Q: The target is an ASCH domain-containing protein from Eubacteriales, or possibly one domain of it.

Target sequence: MKKTVLSVSKEVFRARAAGERDREMWRVYLADHRGRVGSLYSARAVMPGDEVEVDLAERDGRLLPCLVWD

Starting minibinder: GDLDGWGENETPEVRKAVREILKVLLKFVRNLRKLAKKGVKEDSKAVKKLKKKFKKDMKKIKKKHPDGASFVDHLIKDKNAIVKYILSQ

This is the structural model for those sequences.
């Protein structure tokens, strides 16, 4: 299912162990053509106006929405 | 919060605001891509005109649809980054 990026916020998750670097993630707000909004985390930077694919992926035995990259 | 979460505050009013925001955003991106194909630079008159129209149209949406205000504010704040991103492609 394709959705449009509406807004992006960079979030930094601090390293828990010495020698590890902080992790950067992006909280991406997505909209469909009907104006429905949701958010997902992305490991890749995107910009407002990008079109992204959202699908279900298995994570820890559950199906959760995730961003799919070509 | 400033950005309503998925399914938290989705109302008909938010949906209407977001539909209008999407129309303006996607037109802005389409026009920037046309300029990018022509090799137009970020500091050109044409890009400045598109940014001014984008900001003007977004401000109209914010006044008409206050439930979309946080999305509008973020998009106005990000407009220069959007320009750089598209023209660098």
């Amino acid at each position: 299912m394709k959705k449009t990026v509406l807004s992006v916020s960079k979030e930094v998750f601090r390293a828990r162990a010495a020698g590890e670097r902080d992790r950067e993630m992006w909280r991406v707000y997505l909209a469909d053509h009907r104006g429905r909004v949701g958010s997902l985390y992305s490991a890749r930077a995107v910009m407002p106006g990008d079109e992204v694919e959202v699908d279900l992926a298995e994570r820890d035995g559950r199906l959760l929405p995730c961003l799919v990259w070509d | 919060g400033d950005l309503d979460g998925w399914g938290e505050n989705e109302t008909p009013e938010v949906r209407k605001a977001v539909r209008e925001i999407l129309k303006v955003l996607l037109k802005f991106v389409r026009n920037l891509r046309k300029l990018a194909k022509k090799g137009v630079k970020e500091d050109s008159k044409a890009v400045k005109k598109l940014k001014k129209k984008f900001k003007k149209d977004m401000k109209k949406i914010k006044k008409k649809h206050p439930d979309g205000a946080s999305f509008v504010d973020h998009l106005i704040k990000d407009k220069n980054a959007i320009v750089k991103y598209i023209l660098s492609q």

A: All the structures and changes in binding discussed here are computed, not measured.

Q: What do the binder substitutions L3K, E10L and L25H do? Loop residue Leu3 has no steady contact, loop residue Glu10 grazes target Gly35 to Val37, and Leu25 in helix 1 rests on target Pro48 and Gly49.

A: They are predicted to destabilize the complex severely, leaving no reliable binding arrangement. Polar histidine may suit the proline-glycine surface poorly, though the three effects cannot be separated. The starting design remains the baseline.

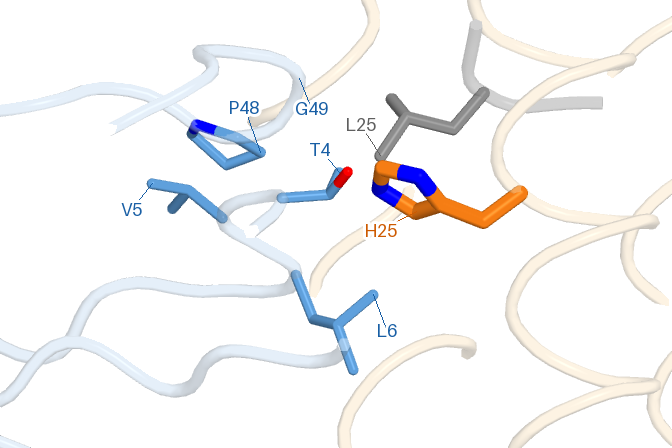
L25H near target Pro48 and Gly49, with the old side chain gray, the new one orange and target residues blue. Dashes in these pictures mark polar contacts in a single prediction; a bond that most other predictions lack is treated as absent in the text.

Q: What about R19H, H74M and Y85N? Arg19 in helix 1 lies against target Arg34 and hydrogen-bonds to its backbone. In helix 3, His74 brushes target Ser7, while Tyr85 packs against target Met47 and Asp50, hydrogen-bonding to the latter.

A: This variant is predicted to be harmful. Met74 settles against target Ser7, but His19 loses the backbone bond, and Asn85 keeps its bond to target Asp50 without packing there. The shorter side chains at 19 and 85 probably cover less surface.

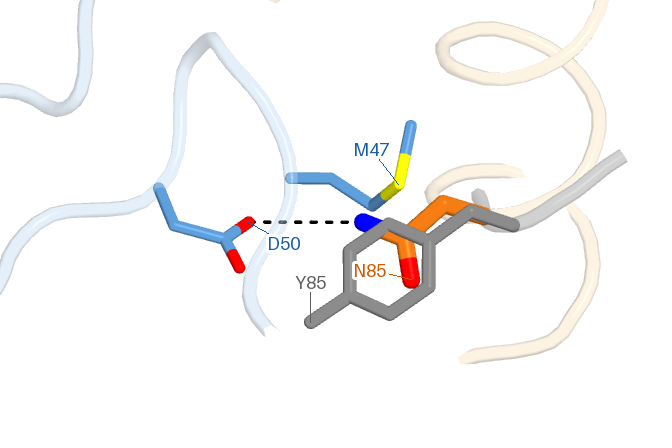
Y85N beside target Met47 and Asp50.

Q: How do W6E, E10N and R19H fare? Loop residue Trp6 covers target Lys3, Leu30, Val37 and Gly38, while Glu10 and Arg19 sit as before.

A: They are predicted to destabilize the complex. Asn10 and His19 find backbone hydrogen bonds to target Val37 and His33, respectively, but Glu6 only skims Val37. A small charged group is likely a poor replacement for a ring on this largely nonpolar patch.

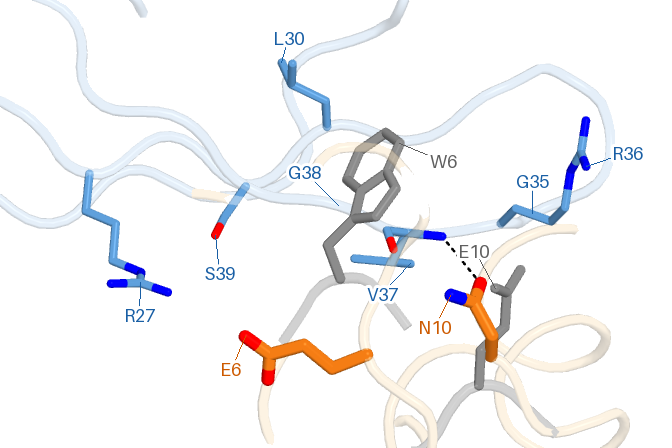
W6E and E10N near target Leu30 and Val37.

Q: And D4M, W6F and L75Y? Loop residue Asp4 has no regular partner, Trp6 covers that same patch, and Leu75 in helix 3 touches target Pro48.

A: The combination is predicted to be very harmful, and no dependable pose emerges. Phenylalanine preserves the aromatic character at 6, so crowding by Tyr75 is a plausible, unproven cause.

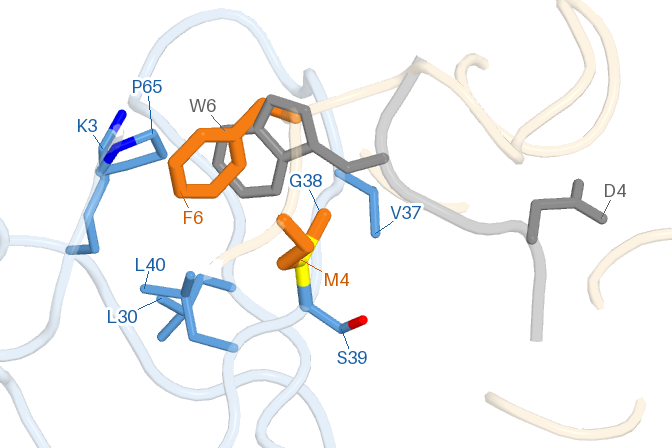
W6F and D4M near target Lys3, Leu30 and Val37.

Q: What happens with E10K, R15Q and L26K? Glu10 has only its glancing contacts. In helix 1, Arg15 lies on target Gly35 and Arg36, and Leu26 grazes target Thr4 and Gly49.

A: These are predicted to be harmless but bring no gain, so the baseline stays. Lys10 makes no steady contact, Gln15 keeps arginine's partners, and Lys26 leans on target Thr4. Arg15's charge appears dispensable.

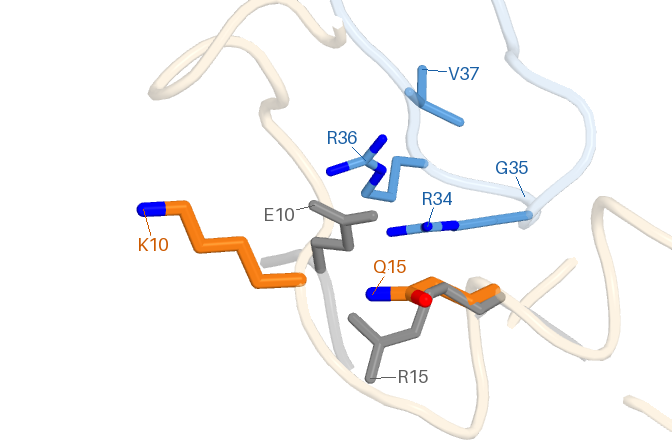
R15Q and E10K beside target Arg34 to Val37.

Q: How about D4I, L25Y and L75F? Asp4 has no steady partner, while both leucines touch target Pro48, and Leu25 also meets Gly49.

A: Together they are predicted to destabilize the complex greatly, with no trustworthy pose. Aromatic rings may be too bulky where the two helices meet the target's proline.

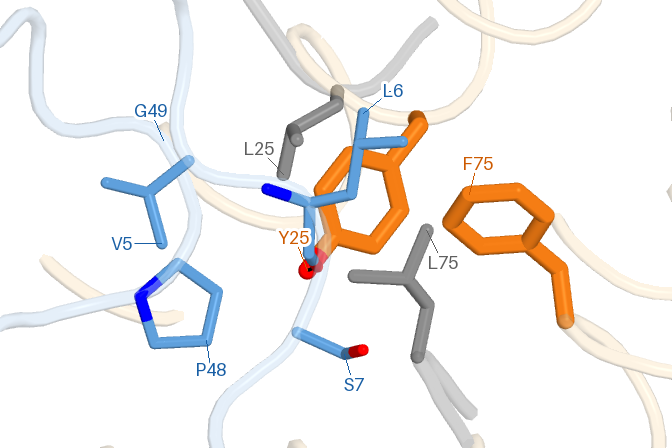
L25Y and L75F near target Leu6, Pro48 and Gly49.

Q: What of L3I, V18L and L25I? Leu3 lacks a steady contact, Val18 in helix 1 sits against target Leu6, Gly35 and Val37, and Leu25 rests on target Pro48 and Gly49.

A: Although chemically mild, they are predicted to be highly harmful, and the binder's placement becomes uncertain. All three remain hydrophobic, which suggests that side-chain size and branching matter too.

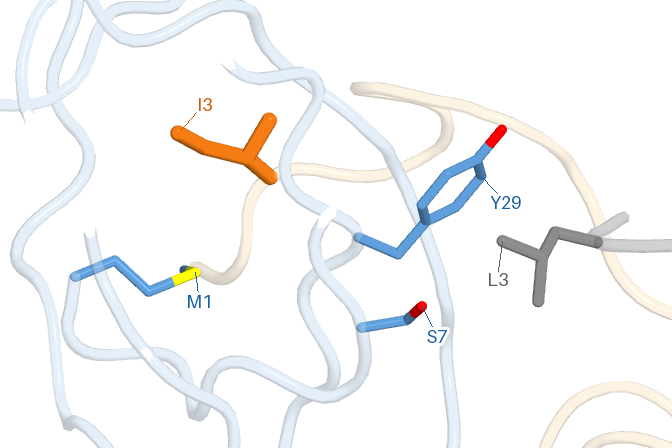
L3I, overlaid on the baseline pose, with target Met1, Ser7 and Tyr29.

Q: What follows from E10Q, V29R and D78Q? Glu10 skims target Gly35 to Val37, Val29 in helix 1 skims target Pro48 and Gly49, and Asp78 in helix 3 just reaches Pro48.

A: The variant is predicted to stabilize the complex, and it becomes the baseline. Gln10 packs against target Arg36 and Val37 and hydrogen-bonds to the Val37 backbone. Arg29 lies on target Gly49, bonds to the Pro48 backbone and forms a salt bridge with Asp50. Gln78 bonds to the backbone of target Val8. Longer or hydrogen-donating side chains seem to turn marginal contacts into specific ones, though none can take sole credit.

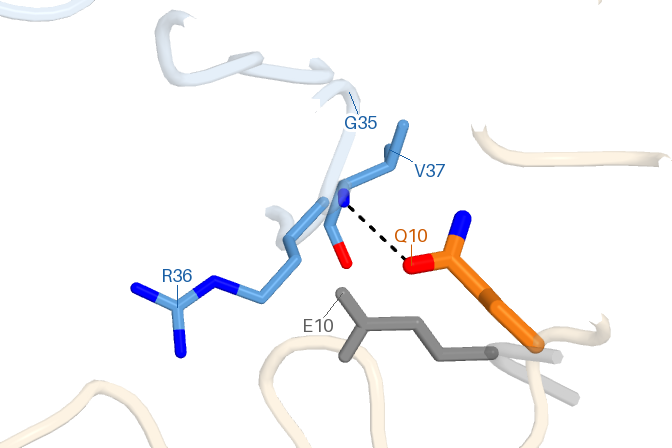
E10Q beside target Gly35, Arg36 and Val37.

Q: From that baseline, what do Q10M, L25S and Q78E do? The glutamines bond to the backbone at target Val37 and Val8, and Leu25 still covers target Pro48 and Gly49.

A: They are predicted to be severely harmful, yielding no credible pose. Neither methionine nor charged glutamate can donate a side-chain hydrogen bond, and serine offers little nonpolar surface. This is another setback involving Leu25.

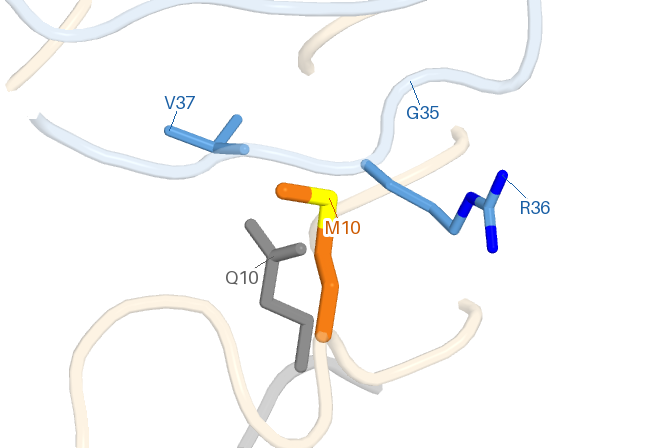
Q10M, overlaid on the baseline pose, with target Gly35 to Val37.

Q: And R15E, R19K and I21Y, all in helix 1? Arg15 touches target Gly35 and Arg36, Arg19 holds the backbone of target Arg34, and Ile21 grazes target Leu6.

A: This set is predicted to destabilize the complex. Glu15 and Tyr21 keep similar contacts, while Lys19 still touches target Arg34 but loses the hydrogen bond. Binder Tyr85 also lets go of target Asp50. Positive charge alone may not replace arginine's reach and bonding geometry.

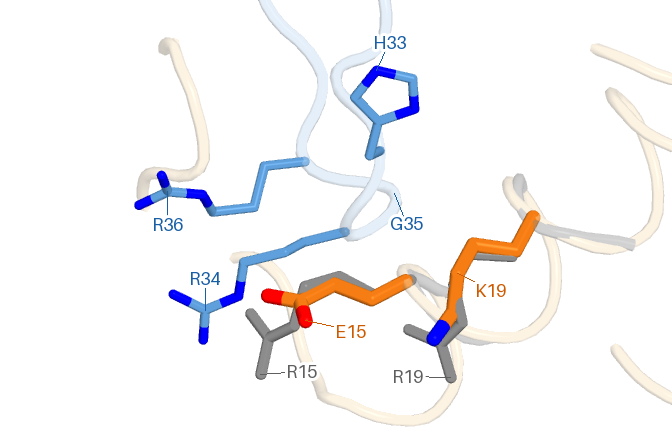
R15E and R19K along target His33 to Arg36.

Q: What about W6F, R15S and Q78R? Trp6 now spans target Lys3, Leu30, Ala31 and Arg36 to Gly38. Arg15 lies on target Gly35 and Arg36, and Gln78 bonds to target Val8.

A: These are predicted to be helpful, and all three enter the baseline. Phe6 keeps tryptophan's partners except Ala31, Ser15 makes only light contact, and Arg78 packs against target Met47. Binder Gln10 gains a bond to the backbone of target Gly35, perhaps because neighboring side chains are smaller. The earlier setback with W6F probably came from its companion substitutions.

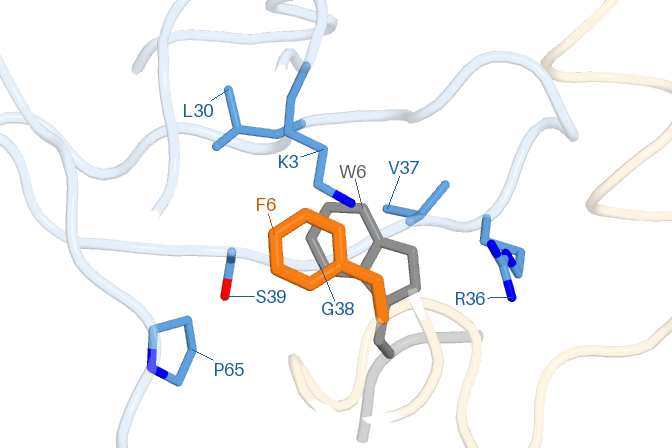
W6F among target Lys3, Leu30 and Arg36 to Gly38.

Q: How do F6E, R19D and L75F fare? Phe6 covers the patch around target Leu30 and Val37, Arg19 bonds to target Arg34, and Leu75 meets target Pro48.

A: They are predicted to destabilize the complex drastically, and no convincing pose remains. Lost aromatic packing, a lost hydrogen-bond donor and extra bulk at 75 could each contribute.

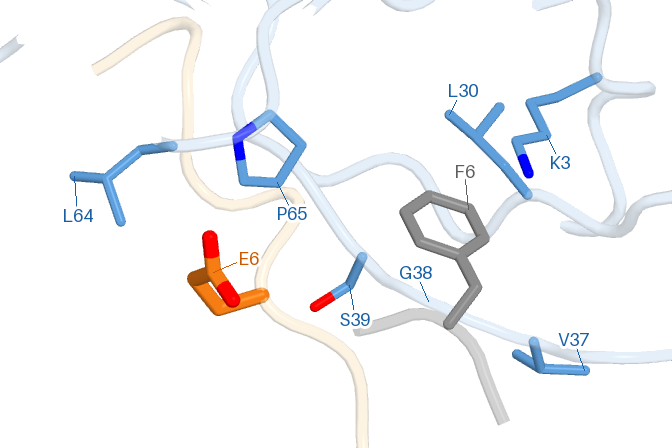
F6E, overlaid on the baseline pose, near target Lys3, Leu30 and Val37.

Q: What comes of L3I, L22A and L75M? In this baseline Leu3 touches target Leu56, Leu22 in helix 1 packs against target Thr4 and Leu6, and Leu75 rests on target Pro48.

A: The change is predicted to be very harmful, and the binder shifts. Ile3 moves to target Pro65, Met75 moves to target Leu6, and Ala22 hardly reaches target Thr4. Binder Val18 also loses target Leu6. Alanine may leave a gap in the hydrophobic center.

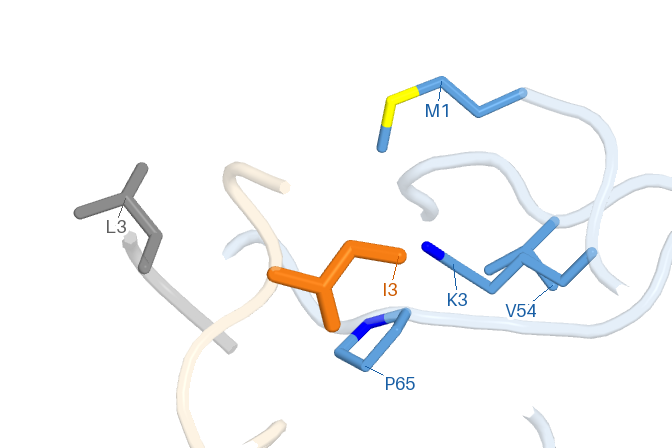
L3I, with the baseline binder overlaid on the variant's pose, near target Lys3 and Pro65.

Q: And G7D, F71L and Y85R? Loop residue Gly7 makes a backbone-to-backbone hydrogen bond with target Val37, Phe71 in helix 3 touches target Leu6 and Tyr29, and Tyr85 engages target Met47 and Asp50.

A: They are predicted to destabilize the complex sharply. Asp7 retains the backbone bond and Arg85 forms a salt bridge with target Asp50, but Leu71 loses target Tyr29, and binder His74 releases target Val8. Losing the rings may matter, though the contacts do not fully explain so large a decline.

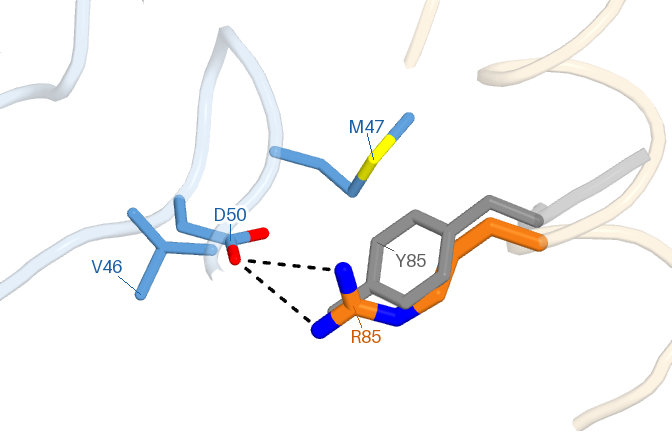
Y85R beside target Val46, Met47 and Asp50.

Q: What do L26M, F71Y and A81P do? Leu26 now touches target Gly49, Phe71 meets target Leu6 and Tyr29, and Ala81 in helix 3 brushes target Met47.

A: They are predicted to be harmful. Met26 keeps its partner, Tyr71 trades target Tyr29 for Val37, and Pro81 contacts target Met47. Binder His74 and Arg78 lose their hold on target Val8 and Met47, respectively, possibly because proline distorts the helix.

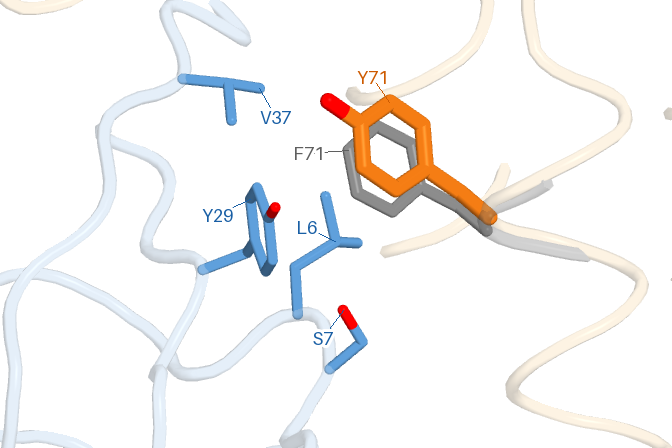
F71Y among target Leu6, Ser7, Tyr29 and Val37.

Q: How about L3Y, R29D and A81N? Leu3 touches target Leu56, Arg29 engages target Pro48 to Asp50, and Ala81 grazes target Met47.

A: This variant is predicted to destabilize the complex heavily. The pose changes, and none of the new residues keeps a steady contact. Aspartate at 29 cannot form the salt bridge and would be expected to repel target Asp50.

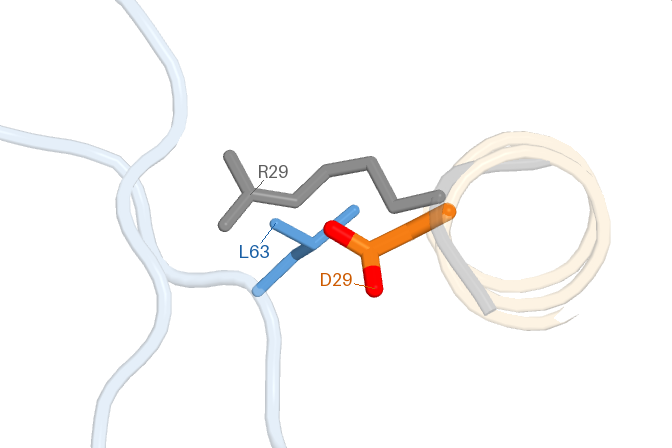
R29D, with the baseline binder overlaid on the variant's pose, and target Leu63.

Q: What happens with S15T, A81L and Y85L? Ser15 skims target Arg34 and Gly35, Ala81 skims target Met47, and Tyr85 packs against Met47 and hydrogen-bonds to target Asp50.

A: The set is predicted to be harmful. Thr15 touches target Gly35 and both leucines touch target Met47, but Leu85 cannot bond to Asp50. Binder Leu22, Leu25 and Leu26 lose some packing too. The added nonpolar contact apparently fails to compensate.

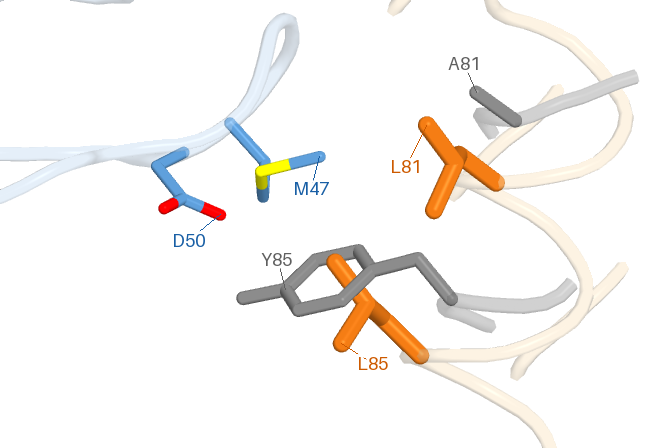
Y85L and A81L beside target Met47 and Asp50.

Q: Which design is best overall?

A: The baseline carrying W6F, E10Q, R15S, V29R and D78R. It is predicted to bind far better than the start, with a confidently modelled interface.

Its sequence: GDLDGFGENQTPEVSKAVREILKVLLKFRRNLRKLAKKGVKEDSKAVKKLKKKFKKDMKKIKKKHPDGASFVDHLIKRKNAIVKYILSQ

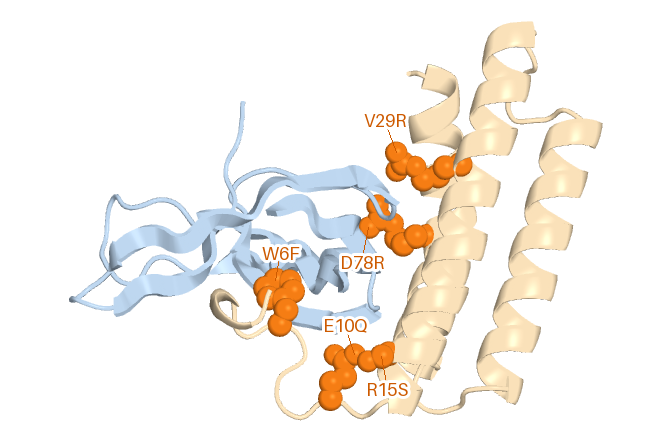
The final complex, with the target pale blue, the binder pale orange and side chains that differ from the start as orange spheres.

Q: What does this target want from a binder?

A: The predictions favor a closely fitted hydrophobic center, although substitutions came in groups and individual roles are inferred. Binder Val18, Leu22 and Phe71 gather on target Leu6, while Leu25, Leu75 and Ile82 surround target Pro48. In the binder's loop, they favor an aromatic ring at 6 over target Leu30 and Val37, with Gly7 and Gln10 bonding to the nearby target backbone.

At the edges, they favor binder Arg19 for the backbone of target Arg34, Arg29 and Tyr85 for target Asp50, His74 for target Val8, and Arg78 against target Met47. A small serine suffices at 15.

They argue against acidic residues at binder positions 6, 19 and 29, shrinking Leu22, and replacing Phe71, Tyr85 or Ala81. Above all, they favor keeping Leu25 and Leu75: every variant altering either is predicted to be very harmful, even with another hydrophobic side chain. The same holds for Leu3, though its contacts do not explain why.